The target was a bacterial NUDIX domain-containing protein: MTNGDLHRFIFCPRCGCELGSRSEGGRERPRCSECGFVQYLNPAPGAGVILVRGGAVCLVRRKFPPRQGLWSLPTGFMEWDETVEETAVRETLEETGLEVRLTGLYAVETGLLPPDQPVLVVFYRAEEAGGELCAGDDAAEAGFFPLDDLPGPIAFAAHRRVLSRLAQEILPDSDRDAKETNHDA

The starting design was a 77-residue minibinder: DIAQEQYAKVEALERSGFVNRRIRRKINVFYLRFNEYMGSAGESAKVRKKLENKVELLFLEVEDAIYERLVNGYDDN

The predicted pose of the binder on its target:
Amino acid sequence: MTNGDLHRFIFCPRCGCELGSRSEGGRERPRCSECGFVQYLNPAPGAGVILVRGGAVCLVRRKFPPRQGLWSLPTGFMEWDETVEETAVRETLEETGLEVRLTGLYAVETGLLPPDQPVLVVFYRAEEAGGELCAGDDAAEAGFFPLDDLPGPIAFAAHRRVLSRLAQEILPDSDRDAKETNHDA
Amino acid sequence: DIAQEQYAKVEALERSGFVNRRIRRKINVFYLRFNEYMGSAGESAKVRKKLENKVELLFLEVEDAIYERLVNGYDDN
């Protein structure tokens, strides 16, 4: 892996001429000298869900590289014709078979899809609204797993941060949780 | 096995020239936990699986840190 990732944009997508590089505001960007096109190097946007059933979180096992065979939250990239909420719902259905209703924003994470794709992922809290749990074409497995007994390593740092936060919120073994349990008993 | 593949990949990443002080510390922790795993043949399957998962997580953290440095470039300069 090299800083040559800026050079993987070789031809202008508008006119087909070779792109150069131009420094603007202290950043270098691929630029077409013929038509003025600029290749902005933005993170790819995605969305996913936090879906909990009885203290267990919904995870999928990755079917393809990168990090094939590891686990992740249901997530995927936005299509140009979707809202971020539509992406979260669609990707969950595709990967897990579950229809969900989003109930609020949970987290916004920046990260990297290895080796070289920066990403921005929006995670929503969700509730099940239908469907049956069944791993989709893009997932090898799908299931609900206790947060203190995950099925294996989580593929992406952003997902690990989100799951760590979720575990702190719902796992017992805090003074607050113990007080609430005693009060309700 | 997967841990031995990860060890070889960490060695290759270490030679890549993109290791700073923080990444070096992560690599050292990875090697420490890898050695614990390799020495765990007498432990239960459950204990060995937890060690294996820890080794894999540390490998992922090393890999993530190096890839982030390669993509961003700003931290080197």

The binder's third helix lay across a site combining two charged target residues, Arg67 and Arg160, with nonpolar surfaces around Leu70, Pro153 and the stretch from Leu112 to Pro118. Nothing here was measured: structures and outcomes alike were computed predictions. Each variant was made from the best so far, the working design, and replaced it only by ranking higher.

The first step was E56I/L60E. Binder Glu56 had rested on target Pro153, and Leu60 on target Arg67 and Leu70. With this pair included, the binder was predicted to fall far behind the working design. No reliable bound structure emerged; placing a charge against the target's leucine may have been costly.

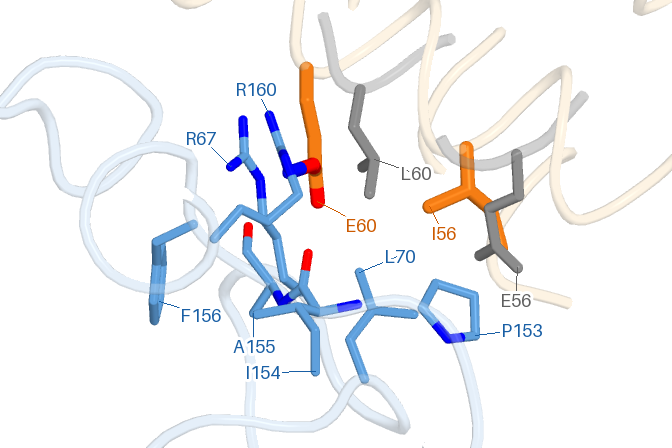
L60E and E56I near target Arg67, Leu70 and Pro153, with old side chains gray, new ones orange and target residues blue. In every panel, a dashed line is a polar contact in that particular model; the discussion ignores those that don't recur across predictions.

L70W replaced the binder's own Leu70, which touched target Met1. Following this mutation, modelled binding was essentially unchanged. The tryptophan only grazed target Thr2 and Asp116, probably burying little of its ring.

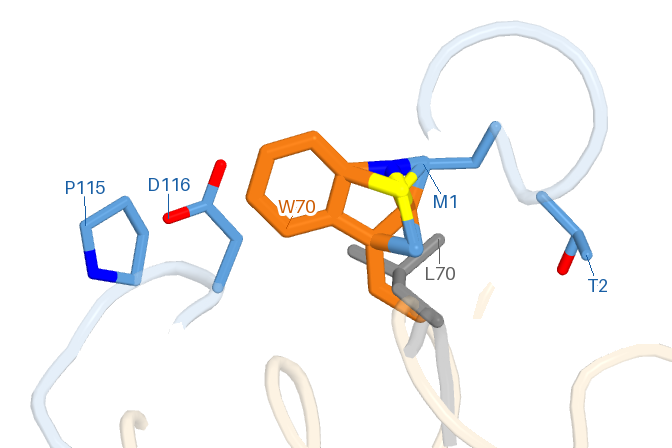
L70W near target Met1, Thr2 and Asp116.

E56D/Y67I/L70F changed three binder residues: Glu56 on target Pro153, Tyr67 on target Met1, Leu112, Pro114 and Pro115, and Leu70 on target Met1. The variant's predicted affinity was lower. The aspartate kept Pro153, the isoleucine kept all but Met1, and the phenylalanine met target Asn3. Reduced packing on Met1 may have contributed, though no mutation was isolated.

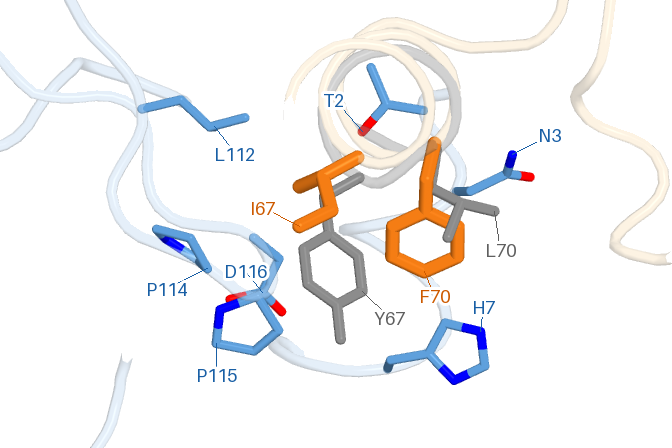
Y67I and L70F near target Asn3, Leu112, Pro114 and Pro115.

E56L/L60I replaced binder Glu56, on target Pro153, and Leu60, on target Arg67 and Leu70. Carrying both mutations, the binder was expected to underperform the working design. Its Leu56 scarcely reached Pro153, while Ile60 kept the old partners and added target Ala155 and Arg160. Touching more residues apparently did not mean fitting better.

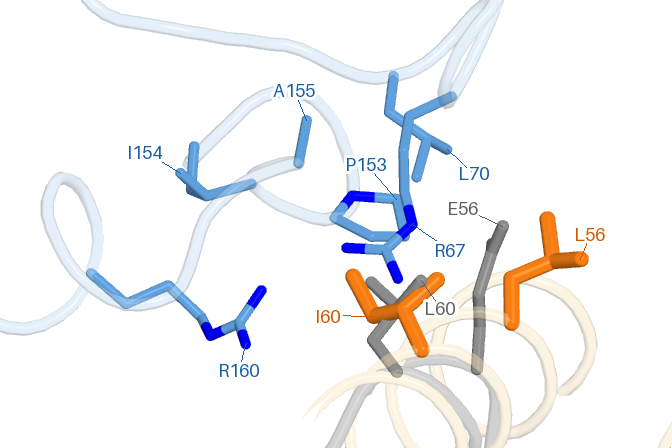
L60I and E56L near target Arg67, Leu70, Pro153, Ala155 and Arg160.

V71A shortened binder Val71, which sat against target Leu112, Asp116 and Pro118. Afterward, the complex showed about the same computed binding. The alanine made only glancing contact with target Thr2 and Leu112, so the valine's packing seemed to contribute little.

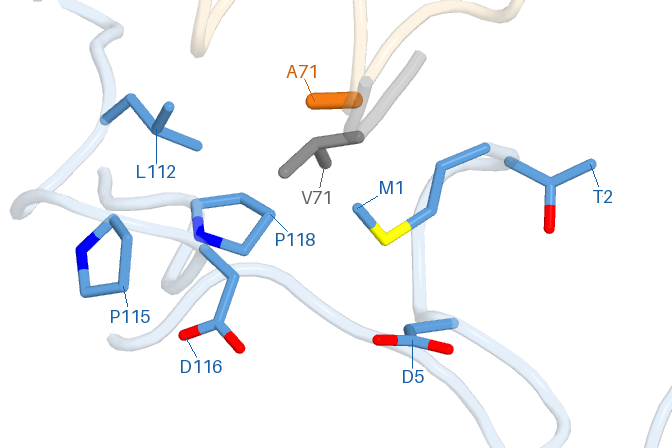
V71A near target Thr2, Leu112, Asp116 and Pro118.

L60Q/G73L changed binder Leu60, against target Arg67 and Leu70, and loop residue Gly73, which brushed target Asn3. Predicted affinity was far below that of the working design. The binder could not be placed with confidence. Polar glutamine may have suited the leucine's spot poorly, though losing a flexible glycine could also have mattered.

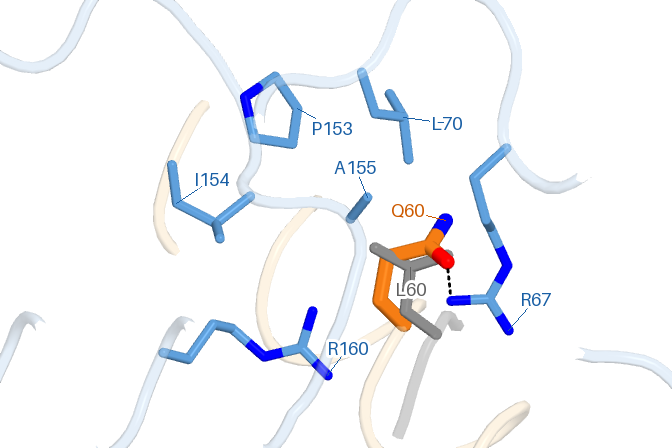
L60Q near target Arg67, Leu70, Ala155 and Arg160.

E56F changed only binder Glu56, the neighbor of target Pro153. With this mutation in place, the binder was expected to trail the working design. The ring reached both Leu70 and Pro153 on the target, but binder Tyr67 lost target Leu112. Bulk at one end of the helix may have disturbed the fit at the other.

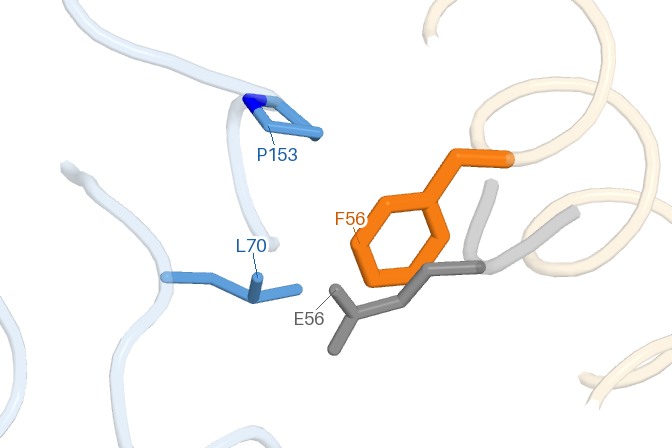
E56F near target Leu70 and Pro153.

L60Q/Y74E again replaced binder Leu60, on target Arg67 and Leu70, this time with loop residue Tyr74, which skimmed target Arg27. Following the pair, modelled binding was severely impaired, and no dependable pose formed. Two different companions had given the same result, pointing to the shared glutamine as the likely cause.

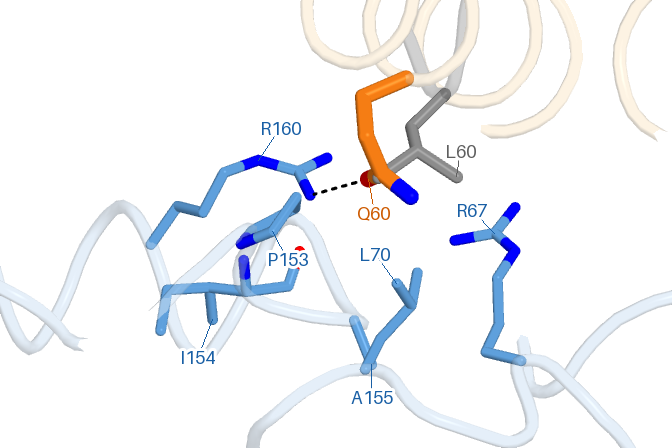
L60Q near target Arg67, Leu70, Pro153 and Arg160.

V29M/I66V/L70K changed binder Val29, in the second helix, and Ile66, neither in steady contact with the target, along with Leu70, on target Met1. This variant's predicted affinity was higher, and it became the working design. Met29 and Val66 stayed off the interface, and Lys70 only brushed target Thr2. The contacts did not explain the gain, and no single mutation could take credit.

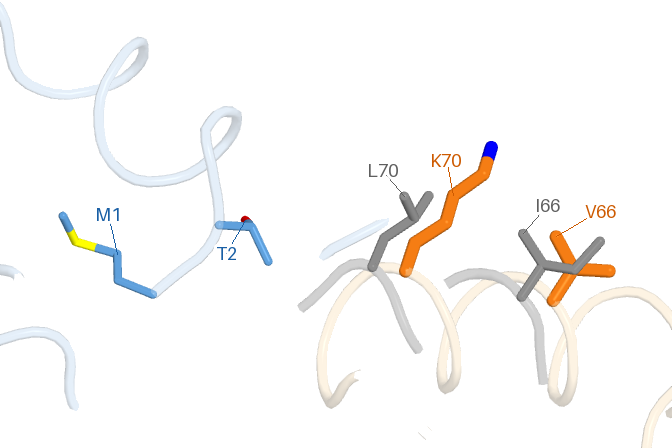
L70K and I66V, with target Met1 and Thr2.

K70E reversed the charge of that lysine beside target Thr2. With glutamate there, the binder was predicted to underperform the working design. The new residue made no lasting target contact. Since so little packing was at stake, charge may have mattered, either within the binder or at longer range.

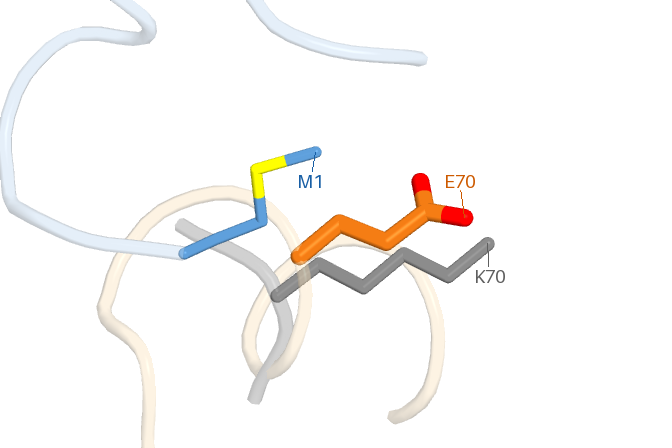
K70E, with target Met1.

E56T returned to binder Glu56, on target Pro153. Following this mutation, computed binding improved, and the threonine was carried forward. It touched target Leu70 as well as Pro153, and the pose shifted: binder Leu57 moved from target Arg160 to Pro153, while binder Glu68 replaced Val71 against target Leu112. A compact, uncharged side chain branching near the backbone probably fitted this nonpolar patch better.

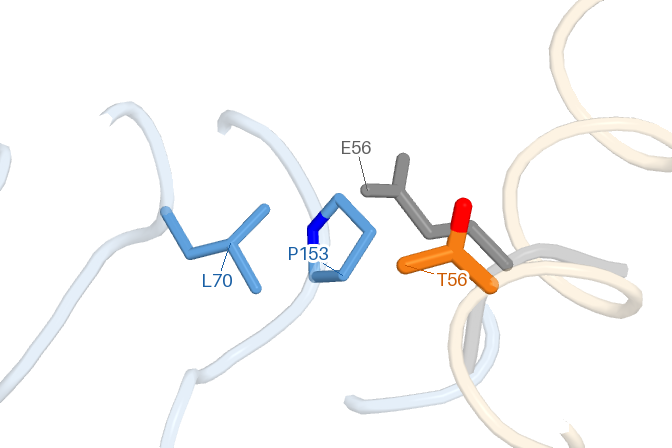
E56T near target Leu70 and Pro153.

Y67L replaced binder Tyr67, which now lay on target Pro114 and Pro115. The variant's modelled affinity seemed about the same. Leucine kept both prolines, suggesting that they needed a nonpolar partner but not necessarily an aromatic one.

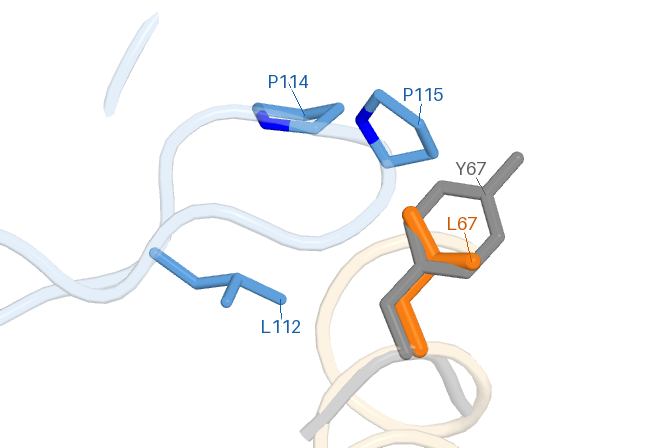
Y67L near target Leu112, Pro114 and Pro115.

M29V/N72W restored the binder's original Val29 and replaced Asn72, at the end of the third helix; neither outgoing residue had a steady target contact. With both included, the binder was predicted to outbind the working design, and took its place. Val29 remained away from the target, while Trp72 lay across target Thr110, Gly111 and Leu112. The pose shifted again, with binder Val71 taking Leu112 back from Glu68. The broad ring covering this strand was the likeliest explanation, although it was not tested alone.

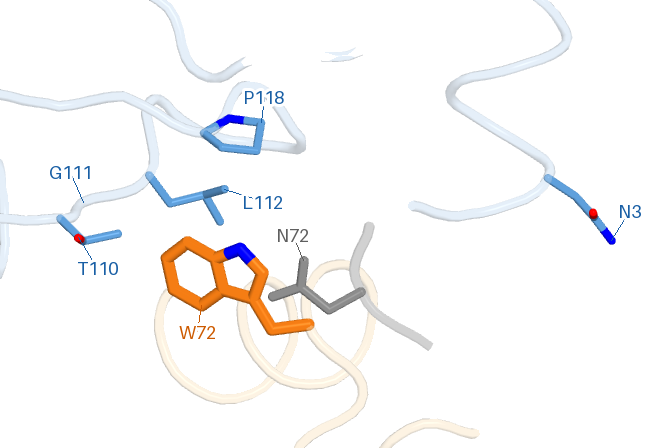
N72W near target Thr110, Gly111 and Leu112.

R21K/N35D/A41P changed two binder loop residues, Arg21 and Ala41, and Asn35 in the second helix, none consistently touching the target. After this step, computed binding was about unchanged. The replacements also stayed clear of the interface, which probably explained the tolerance.

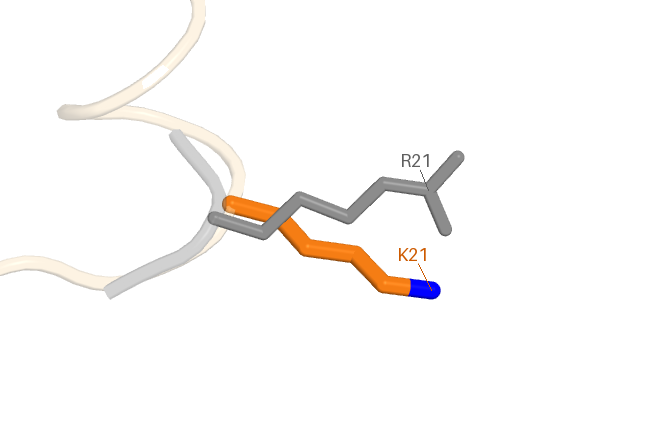
R21K, with no target residue close enough to draw.

Y67T/W72N replaced binder Tyr67, on target Pro114 and Pro115, and Trp72, on target Thr110, Gly111 and Leu112. Predicted affinity was much lower than the working design's. Thr67 touched target Leu112 and Pro115, and Asn72 found no steady partner. In the shifted pose, binder Leu60, Glu63 and Glu68 picked up target Ala155, Pro114 and Leu112, respectively. Those contacts apparently could not make up for losing two large rings.

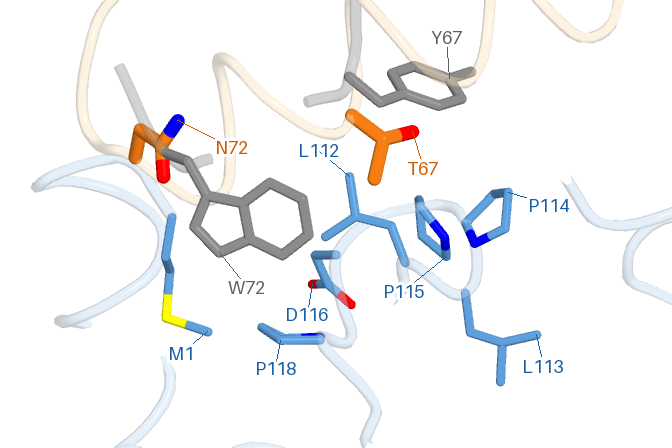
Y67T and W72N near target Leu112, Pro114 and Pro115.

L57I changed binder Leu57, which was back against target Arg160. With isoleucine there, the binder was expected to track the working design closely. The new side chain leaned on target Pro153 instead, seemingly an even trade.

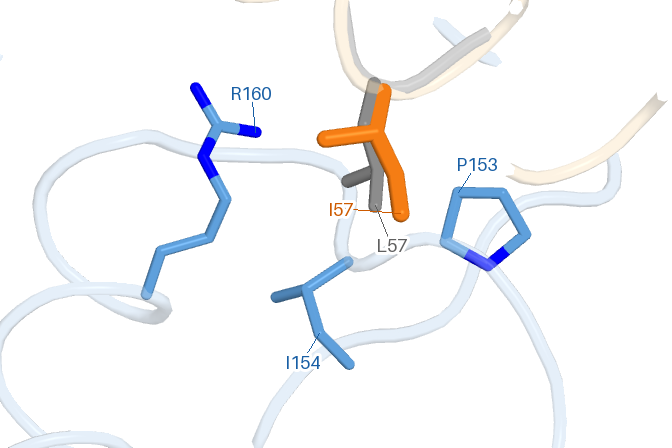
L57I near target Pro153, Ile154 and Arg160.

T56I/Y67F replaced binder Thr56, on target Leu70 and Pro153, and Tyr67, on target Pro114 and Pro115. Following both mutations, modelled binding was much the same. Ile56 kept only Pro153, and Phe67 kept both its prolines. Neither hydroxyl group appeared essential, and isoleucine may have served because it branches as threonine does.

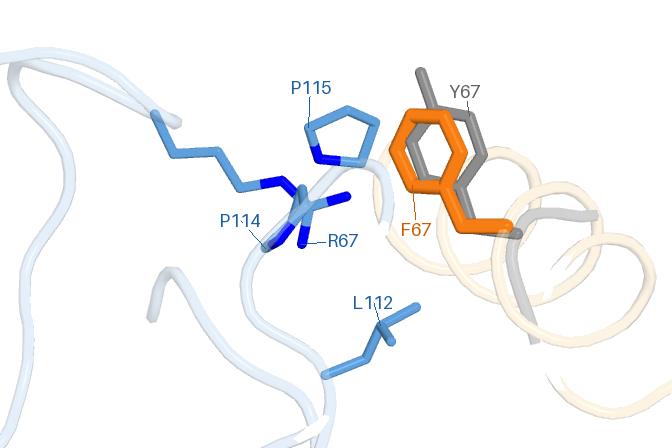
Y67F near target Leu112, Pro114 and Pro115.

The best design overall came from the M29V/N72W step. It differed from the start by E56T/I66V/L70K/N72W, ranked far above it, and had a confidently predicted interface.

Its sequence was: DIAQEQYAKVEALERSGFVNRRIRRKINVFYLRFNEYMGSAGESAKVRKKLENKVTLLFLEVEDAVYERKVWGYDDN

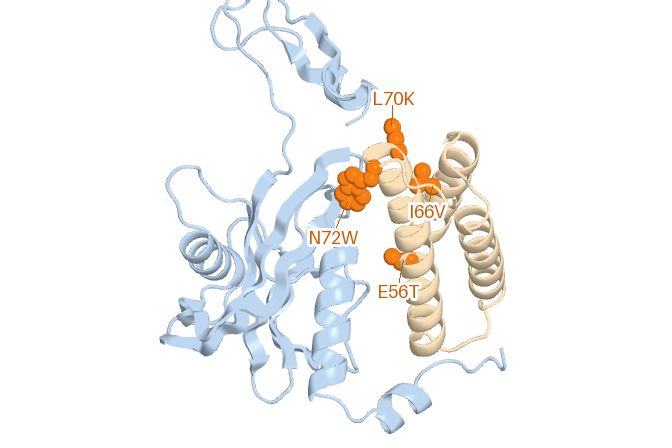
The final complex, with the target pale blue, the binder pale orange and side chains that differ from the start as orange spheres.

So what did this target want from a binder? The predictions favored one helical face centered on Leu60, against target Arg67 and Leu70. Beside it, binder Glu63 formed a salt bridge with target Arg67, and Asp64 with Arg67 and Arg160, while Asn53 rested on target Pro153; these three were never varied.

At binder position 56, the predictions favored a compact, branched residue such as threonine, and at 57 they accepted leucine or isoleucine. They favored a sizable nonpolar surface at 67, from tyrosine, phenylalanine or leucine, over the target's prolines, and probably tryptophan at 72, over its strand. Position 71 tolerated alanine, and at 70 lysine did better than glutamate. The things to avoid were a bulky ring at 56, small polar residues at 67 and 72 together, and a polar or charged residue at 60, which ranked far lower in every variant that carried one.